# Designing a minibinder against an archaeal GYD domain-containing protein

The target was a GYD domain-containing protein from Archaea.

Target sequence: MLFVTQLKILPGQFEEATRLFKHPKLPNNVMVHEFLGLLGKPDAIVIFEAADPSTAADFMVQFGRVAETNTSLALPIEEFKWTW

Starting binder sequence: SMKEIKDQFVKDAKKTIKNSKSLPKEEKKELMKVIKGIEKKDHKTAKELYDSLKKVMDDIKKINKKYDNDSRDARKLPALADVAIAMAYHAMHN

Backbone model:
């Protein structure tokens, strides 16, 4: 499963968040495709694969002390359909 | 499926609560009541499930704040909800 998580660093946490984002702990069956610092808002974005929702949560929990997270399930654009 | 999304969240949340050494017994009781509440609801649409999961995440955050608990186990519960919300949102639109 492919996820995109937006990270907004909490006030006063920039130094610790920077260290964590550069060296995150990777649970088994997590693959990070991209981890980007943004020159805008939010502060960072991580694109990762996880085998299941619990594994995704285990990866994301480490960021909770330093950032607010917002997660989306993602598909490659060629596989994606917008429907209403 | 909606049932799979909810069942996976409920299973993972219950396991986290029951096995935790960092959640006090009183906090576990309140958290479990929230998880059992969504387990018992009948969700007819992906939007109904999405809305229920959003409320569950808010309730979990309020309980963790009430007990001033920022342990890994306490933070895992909102993270599980966040993932389930993402999956429910996808089900609403795809």
């Amino acid at each position: 499963m492919l996820f995109v998580t937006q990270l907004k660093i909490l006030p006063g946490q920039f130094e610790e968040a920077t260290r964590l984002f550069k060296h995150p702990k990777l649970p088994n069956n997590v693959m990070v495709h991209e981890f980007l610092g943004l020159l805008g808002k939010p502060d960072a974005i991580v694109i990762f694969e996880a085998a299941d929702p619990s594994t995704a949560a285990d990866f994301m929990v480490q960021f909770g002390r330093v950032a607010e997270t917002n997660t989306s399930l993602a598909l490659p654009i060629e596989e994606f359909k917008w429907t209403w | 499926s909606m049932k799979e999304i909810k069942d996976q969240f409920v299973k993972d949340a219950k396991k986290t609560i029951k096995n935790s050494k960092s959640l006090p017994k009183e906090e576990k009781k309140e958290l479990m009541k929230v998880i059992k509440g969504i387990e018992k609801k009948d969700h007819k649409t992906a939007k109904e499930l999405y809305d229920s999961l959003k409320k569950v995440m808010d309730d979990i955050k309020k309980i963790n704040k009430k007990y001033d608990n920022d342990s890994r186990d306490a933070r895992k519960l909102p993270a599980l909800a966040d993932v389930a919300i993402a999956m429910a949102y996808h089900a609403m639109h795809n």

Every structure and every change in binding described here was computed, not measured.

## Design 1: D70Q, L80E and A86T

In the starting binder, loop residue Asp70 formed a salt bridge with target Arg65. On binder helix 4, Leu80 lay against target Ser54 and Ala57, and Ala86 against target Ser72. Together, these replacements within the binding region were predicted to strongly disfavor binding.

No reliable bound structure emerged, so the cause was uncertain, although losing a salt bridge and putting a charge in place of leucine were both plausible costs. The starting binder remained the incumbent, the best design so far and the basis for the next.

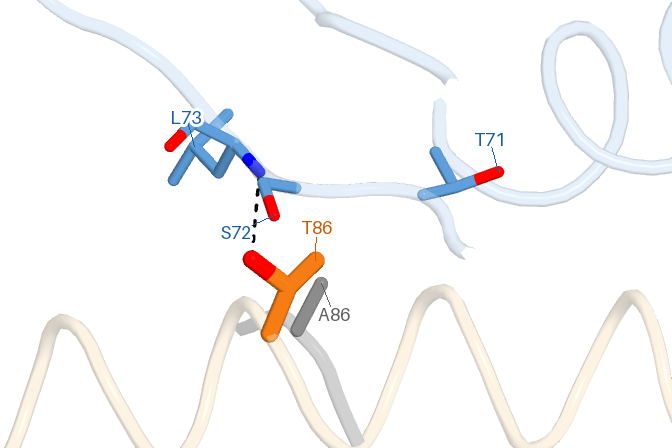
A86T is shown near target Thr71, Ser72 and Leu73, with the old side chain gray, the new one orange and target residues blue. Each close-up shows one of several predicted models, with close polar atoms joined by dashes; some don't hold up in repeat predictions, and the text doesn't count them.

## Design 2: R72A and H93W

On binder helix 4, Arg72 formed a salt bridge with target Asp58 and leaned on target Val61, while the His93 backbone hydrogen-bonded to target Thr83. In the modelled complex, this pair of replacements was affinity-reducing and was dropped.

Binder Trp93 kept the backbone bond, but Ala72 only grazed target Val61, and binder Arg75 stopped packing there. Shortening residue 72 seemed the likelier cause.

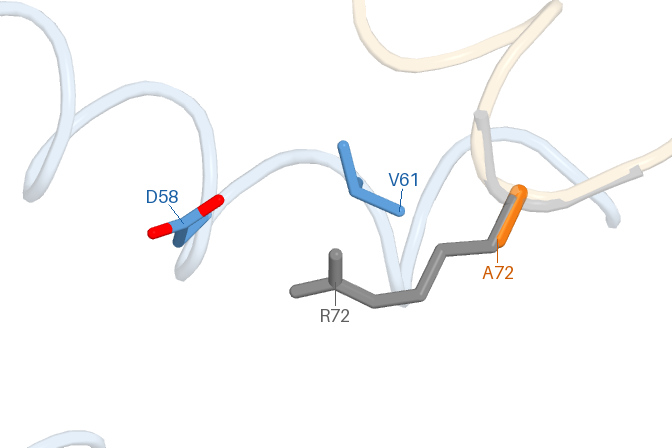
R72A is shown beside target Asp58 and Val61.

## Design 3: D82E

Asp82, on binder helix 4, touched target Met60 and hydrogen-bonded to the side chain and backbone of target Thr71. When D82E was introduced, we saw tighter predicted binding, and this design became the incumbent.

Glu82 kept those contacts and added hydrogen bonds to target Thr69 and the backbone of target Asn70. Its extra methylene probably let the same negative charge reach more donors along the target strand.

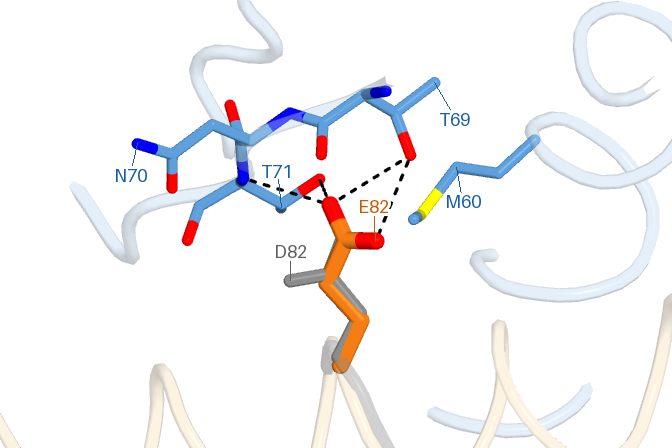
D82E is shown with target Met60, Thr69, Asn70 and Thr71.

## Design 4: D12V, M87I and N94Y

Binder Asp12, in helix 1, grazed target Pro53 and Ser54. Met87, in helix 4, rested on target Met1 and Pro53, and the terminal Asn94 brushed target Phe80 and Lys81. All told, the variant was predicted to bind more weakly and was not kept.

Val12 met target Ser54, Ile87 retained the methionine's partners, and Tyr94 lay against target Leu75 and Phe80. However, binder Lys76 lost its hydrogen bond to target Ser54 and its contact with Ala57, which may have outweighed the new packing.

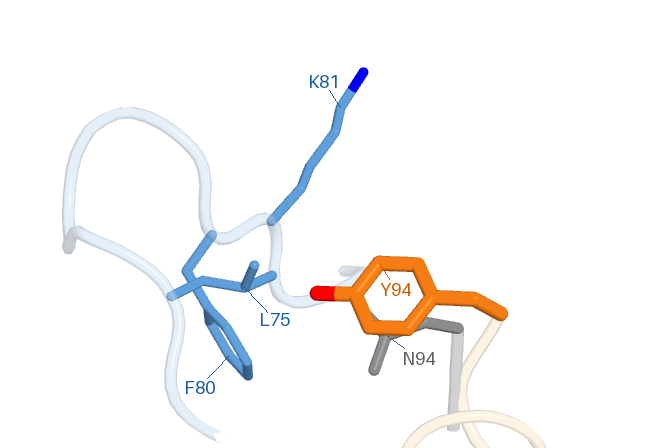
N94Y is shown near target Leu75, Phe80 and Lys81.

## Design 5: E27Q, R72Y and R75I

Binder Glu27, in helix 2, had no lasting target contact, while Arg72 engaged target Asp58 and Val61. Binder Arg75, in helix 4, hydrogen-bonded to the target's Val61 backbone and lay against its Val61, Gly64 and Arg65. Introducing these replacements gave a predicted improvement in binding, and all three were carried forward.

Tyr72 hydrogen-bonded to target Asp58 and still covered Val61, Ile75 touched target Val61 and Arg65, and binder Lys76 also reached Val61. Gln27 stayed out of contact. Removing a positive charge beside target Arg65 plausibly relieved repulsion, though no replacement was tested alone.

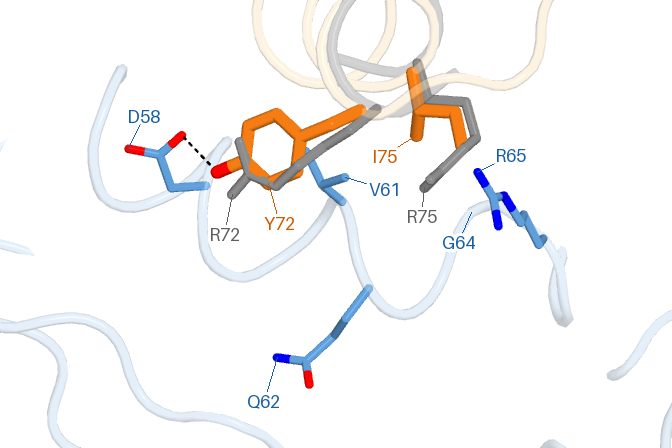
R75I and R72Y are shown with target Asp58, Val61, Gly64 and Arg65.

## Design 6: M87Y and H90M

On binder helix 4, Met87 touched target Met1 and Pro53, and His90 touched target Leu73. These replacements within the binding region were predicted to favor binding, giving a new incumbent.

Tyr87 settled against target Met1, Phe3 and Leu73, and Met90 against target Met1 and Leu73. Binder Ala86 also gained contact with Leu73. Together, the new side chains probably covered this hydrophobic patch of the target's strands more fully.

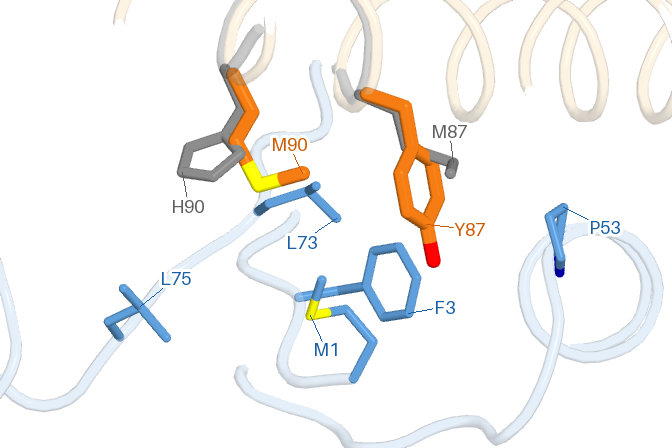
M87Y and H90M are shown with target Met1, Phe3, Pro53 and Leu73.

## Design 7: D70Y, K76I and Y87F

Binder Asp70 paired with target Arg65, and Tyr87 sat on the hydrophobic patch. Lys76, on binder helix 4, formed a salt bridge with the target's Asp58, hydrogen-bonded to its Ser54 and touched its Ala57 and Val61. In the computed complex, the variant was sharply affinity-reducing, so the incumbent stood.

Phe87 kept the patch and added target Pro53, but Tyr70 had no stable partner and Ile76 retained only the nonpolar contacts. The missing salt bridges offered the likeliest explanation.

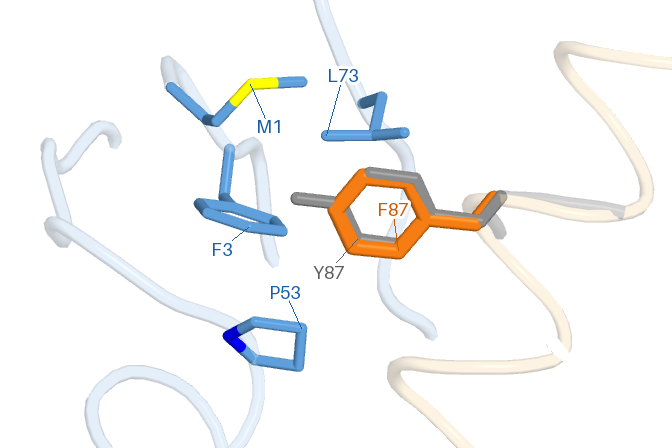
Y87F is shown against target Met1, Phe3, Pro53 and Leu73.

## Design 8: K76L and Y87E

Binder Lys76 made polar contacts with target Ser54 and Asp58, and Tyr87 covered target Met1, Phe3 and Leu73. With both replacements introduced, we saw much looser predicted binding, and neither was kept.

Leu76 touched target Ala57, Asp58 and Val61 but could not form the lysine's polar bonds. Glu87 lost target Phe3 and placed a charge among target Met1, Pro53 and Leu73. Either mismatch could have been costly.

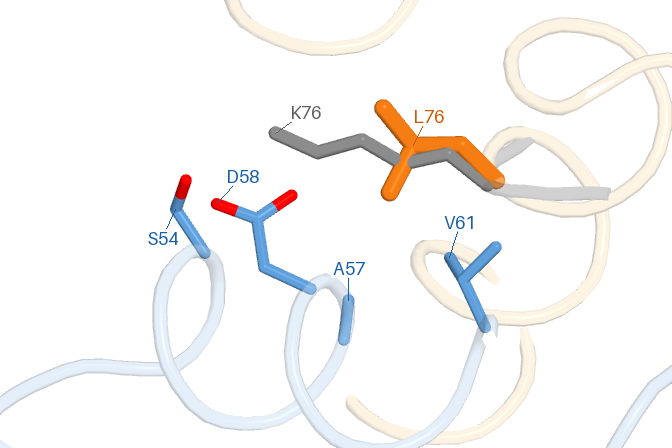
K76L is shown with target Ser54, Ala57, Asp58 and Val61.

## Design 9: I75H, E82S and M90W

Binder Ile75 rested on target Val61, Glu82 bonded to the target strand from Thr69 to Thr71, and Met90 touched target Met1 and Leu73. All told, the variant was predicted to bind far more weakly and was discarded.

His75 shifted to target Gly64 and Arg65, and Trp90 to target Leu73, Leu75 and Phe80. Ser82 scarcely reached target Thr71, and the loss of the strand hydrogen bonds probably contributed to the decline.

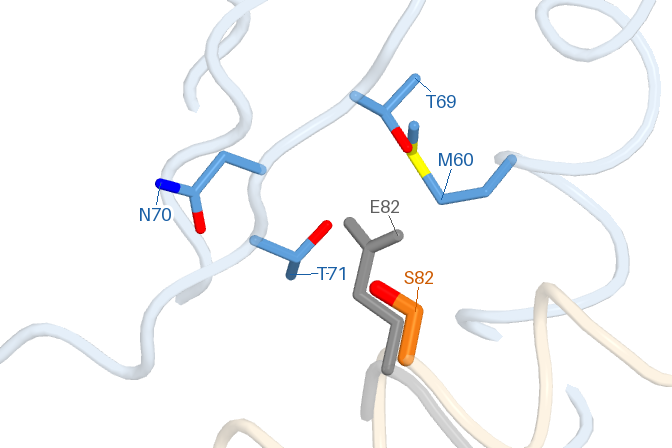
E82S is shown beside target Met60, Thr69, Asn70 and Thr71.

## Design 10: E82D and Y87E

Binder Glu82 held the target strand, and Tyr87 covered the hydrophobic patch. Introducing these replacements gave a steep decline in predicted binding, leaving the incumbent in place.

Asp82 bonded to target Thr69 and Thr71 but not to the Asn70 backbone, while Glu87 again lost target Phe3. Aspartate had already fared worse than glutamate at position 82, and a charge on the patch likely added to the cost.

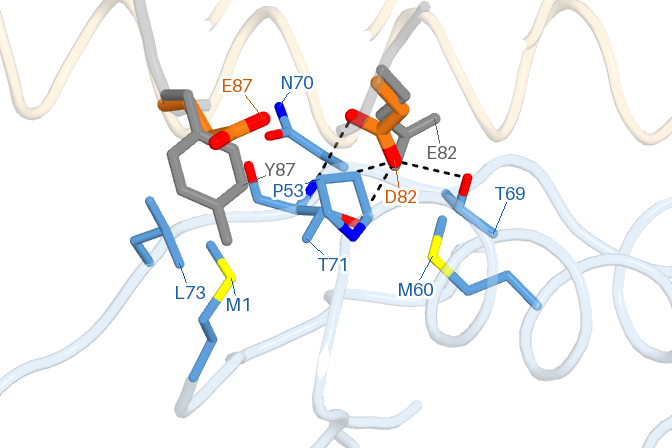
E82D and Y87E are shown with target Met1, Met60, Thr69, Asn70, Thr71 and Leu73.

## Design 11: Y72K and Y87F

Binder Tyr72 hydrogen-bonded to target Asp58 and touched Val61, while binder Tyr87 lay on the patch. This pair of replacements within the binding region was predicted to disfavor binding and was not adopted.

Lys72 kept target Val61 but, despite its charge, formed no salt bridge with Asp58. Phe87 kept the tyrosine's partners, although binder Ala86 lost target Leu73. The missing bond to Asp58 may have mattered, but a cost from Y87F could not be excluded.

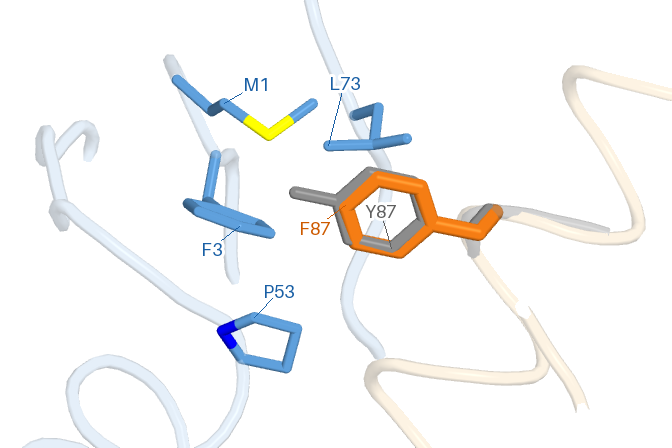
Y87F is shown near target Met1, Phe3, Pro53 and Leu73.

## Design 12: E82Y and Y87F

Binder Glu82 hydrogen-bonded along the target strand, and Tyr87 touched target Met1, Phe3 and Leu73. For the complex, the variant was predicted to be strongly affinity-reducing, and it was set aside.

The binder could not be placed on the target with confidence. Since other designs containing Phe87 had kept a defined interface, suspicion fell on Tyr82, whose bulky ring was unlikely to reproduce a carboxylate's bonds.

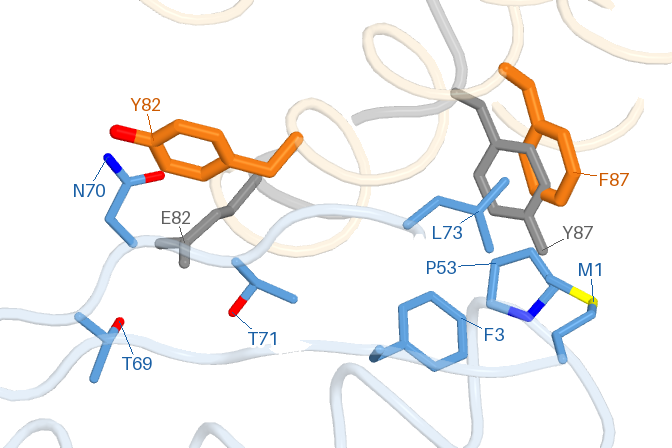
E82Y and Y87F are shown with target Met1, Phe3, Thr69, Asn70, Thr71 and Leu73.

## Design 13: V83E

Val83, on binder helix 4, nestled among target Phe3, Pro53 and Met60. When V83E was introduced, we saw far looser predicted binding, so valine stayed.

No dependable bound arrangement was found. This single replacement probably demanded that a carboxylate shed its water to enter a nonpolar pocket.

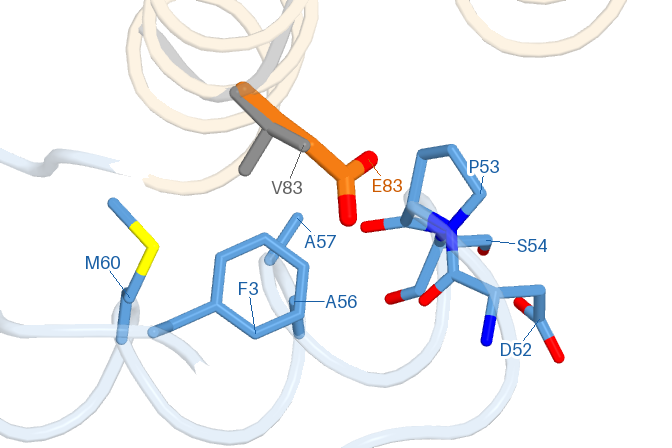
V83E, laid onto the earlier design's pose, is shown among target Phe3, Pro53, Ala56 and Met60.

## Design 14: D12Q, Y72I and V83L

Binder Asp12 brushed target Pro53 and Ser54, Tyr72 engaged target Asp58 and Val61, and Val83 occupied the nonpolar pocket. All told, the variant was expected to bind much more weakly, and the incumbent held.

Gln12 gained a hydrogen bond to target Ser54 as binder Lys76 lost its own, and Ile72 made no bond to target Asp58. Leu83 added target Ala56, but binder Ala79 lost target Met60. Lost polar bonds and crowding in the pocket may both have contributed.

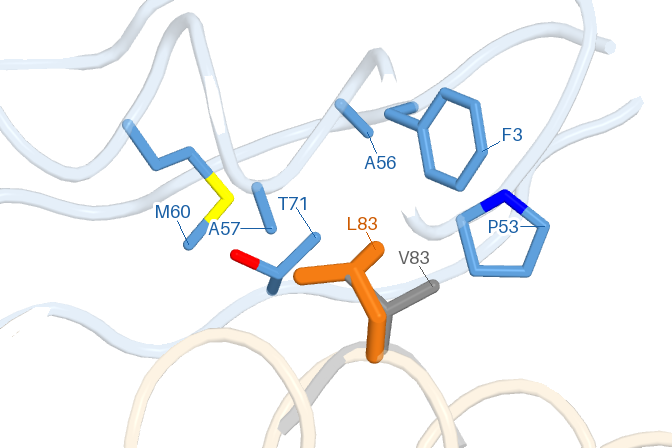
V83L is shown among target Phe3, Pro53, Ala56 and Met60.

## Design 15: D12L, L80K and A86M

Binder Asp12 just reached target Pro53 and Ser54, Leu80 lay on target Ser54 and Ala57, and Ala86 on target Ser72 and Leu73. Introducing these replacements gave a large decline in predicted binding, and none was retained.

With no trustworthy structure, contacts could not explain the result. As in design 1, a charge at position 80 had accompanied a larger residue at 86, so their effects remained entangled.

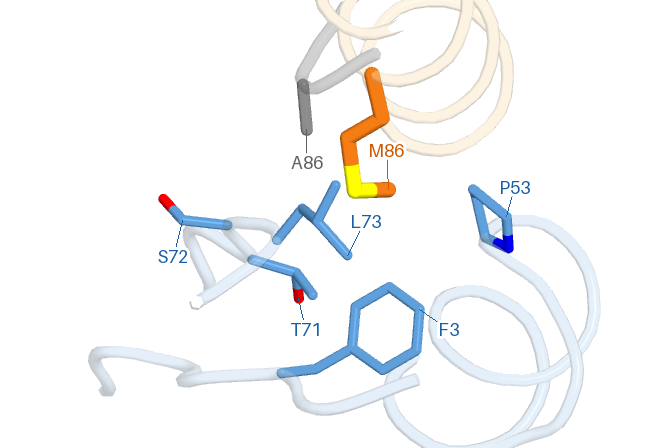
A86M is shown near target Thr71, Ser72 and Leu73.

## Design 16: E82G

Binder Glu82 touched target Met60 and hydrogen-bonded to target Thr69, Asn70 and Thr71. This lone replacement within the binding region was predicted to strongly disfavor binding and was rejected.

No convincing complex emerged. Glycine removed the entire side chain and may also have destabilized the helix, consistent with Glu82 acting as an anchor.

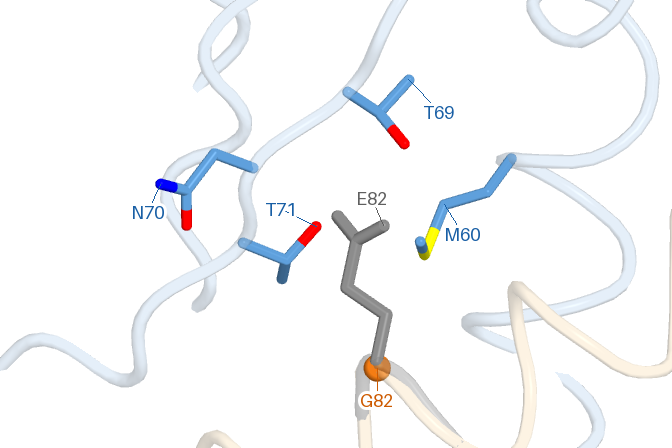
E82G, laid onto the earlier design's pose, is shown with target Met60, Thr69, Asn70 and Thr71.

## Design 17: I75V, K76L and E82D

Binder Ile75 touched target Val61, Lys76 bonded to target Ser54 and Asp58, and Glu82 gripped the target strand. In the modelled complex, the variant was greatly affinity-reducing, and the incumbent remained.

Val75 touched target Val61 and Gly64, Leu76 lacked the lysine's polar bonds, and Asp82 lost the bond to the target's Asn70 backbone. New packing by binder Val83 and Ala86 apparently could not offset these losses.

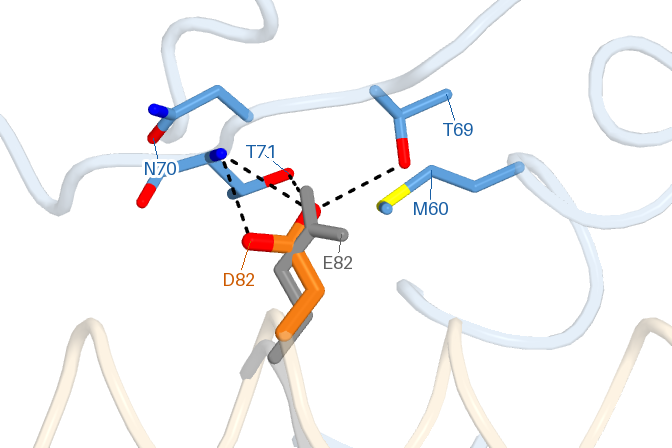
E82D is shown beside target Met60, Thr69, Asn70 and Thr71.

## Design 18: S71D and V83L

Binder Ser71, in a loop, grazed target Arg65, and Val83 sat among target Phe3, Pro53 and Met60. With both replacements introduced, we saw much looser predicted binding, and neither was carried forward.

Asp71 found no lasting partner. Leu83 additionally reached target Ala56, Ala57 and Thr71, but binder Gln8, Ala79 and Ala86 lost target Pro53, Met60 and Leu73, respectively. As in design 14, the larger side chain may have propped the helix away from the target, although V83L was never tested alone.

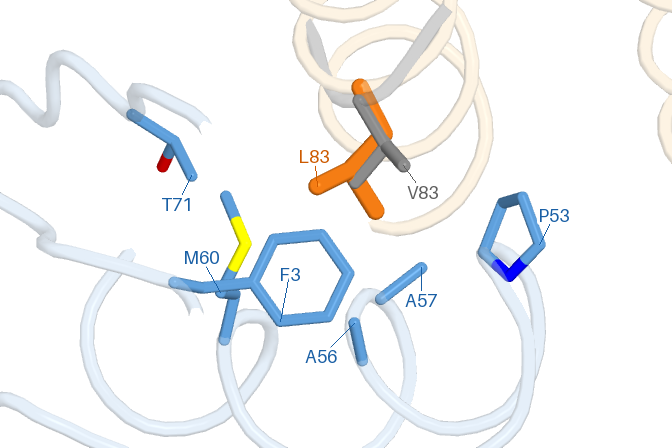
V83L is shown with target Phe3, Pro53, Ala56, Ala57, Met60 and Thr71.

## The accumulated replacements: E27Q, R72Y, R75I, D82E, M87Y and H90M

Design 6 was the best overall, combining its own replacements with those of designs 3 and 5. It was predicted to bind far better than the starting binder, through a confidently modelled interface.

Final binder sequence: SMKEIKDQFVKDAKKTIKNSKSLPKEQKKELMKVIKGIEKKDHKTAKELYDSLKKVMDDIKKINKKYDNDSYDAIKLPALAEVAIAYAYMAMHN

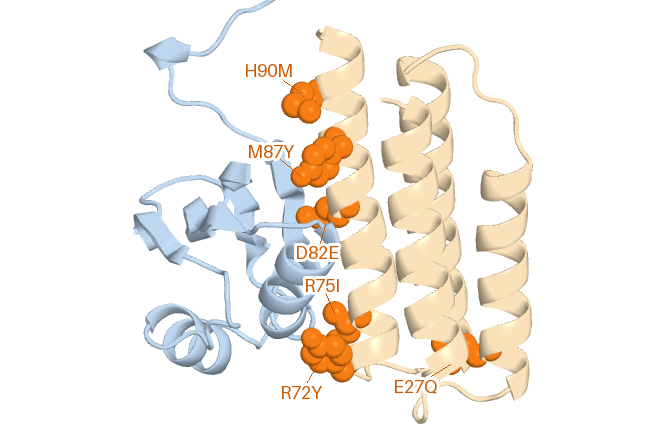
The whole final complex is shown with the target pale blue, the binder pale orange and side chains that differ from the start as orange spheres.

## What this target wants from a binder

The predictions favored an interface carried by binder helix 4. The clearest evidence came from single replacements: position 82 did best with glutamate, long enough to hydrogen-bond along target Thr69 to Thr71, and position 83 strongly preferred valine to glutamate among target Phe3, Pro53 and Met60.

Combined replacements supported the other preferences less directly. They favored binder Tyr87 and Met90 over the hydrophobic patch of target Met1, Phe3 and Leu73, and an uncharged Ile75 on target Val61. They also favored polar partners in the binder: Tyr72 and Lys76 for target Asp58, and Asp70 for target Arg65.

The predictions argued against a shorter or aromatic residue at binder position 82 and a negative charge at 83. More tentatively, they discouraged a charge at 80, glutamate at 87, larger residues at 83 or 86, and hydrophobic replacements for Lys76. Extra contacts at one position were no guarantee of better predicted binding when established contacts disappeared elsewhere.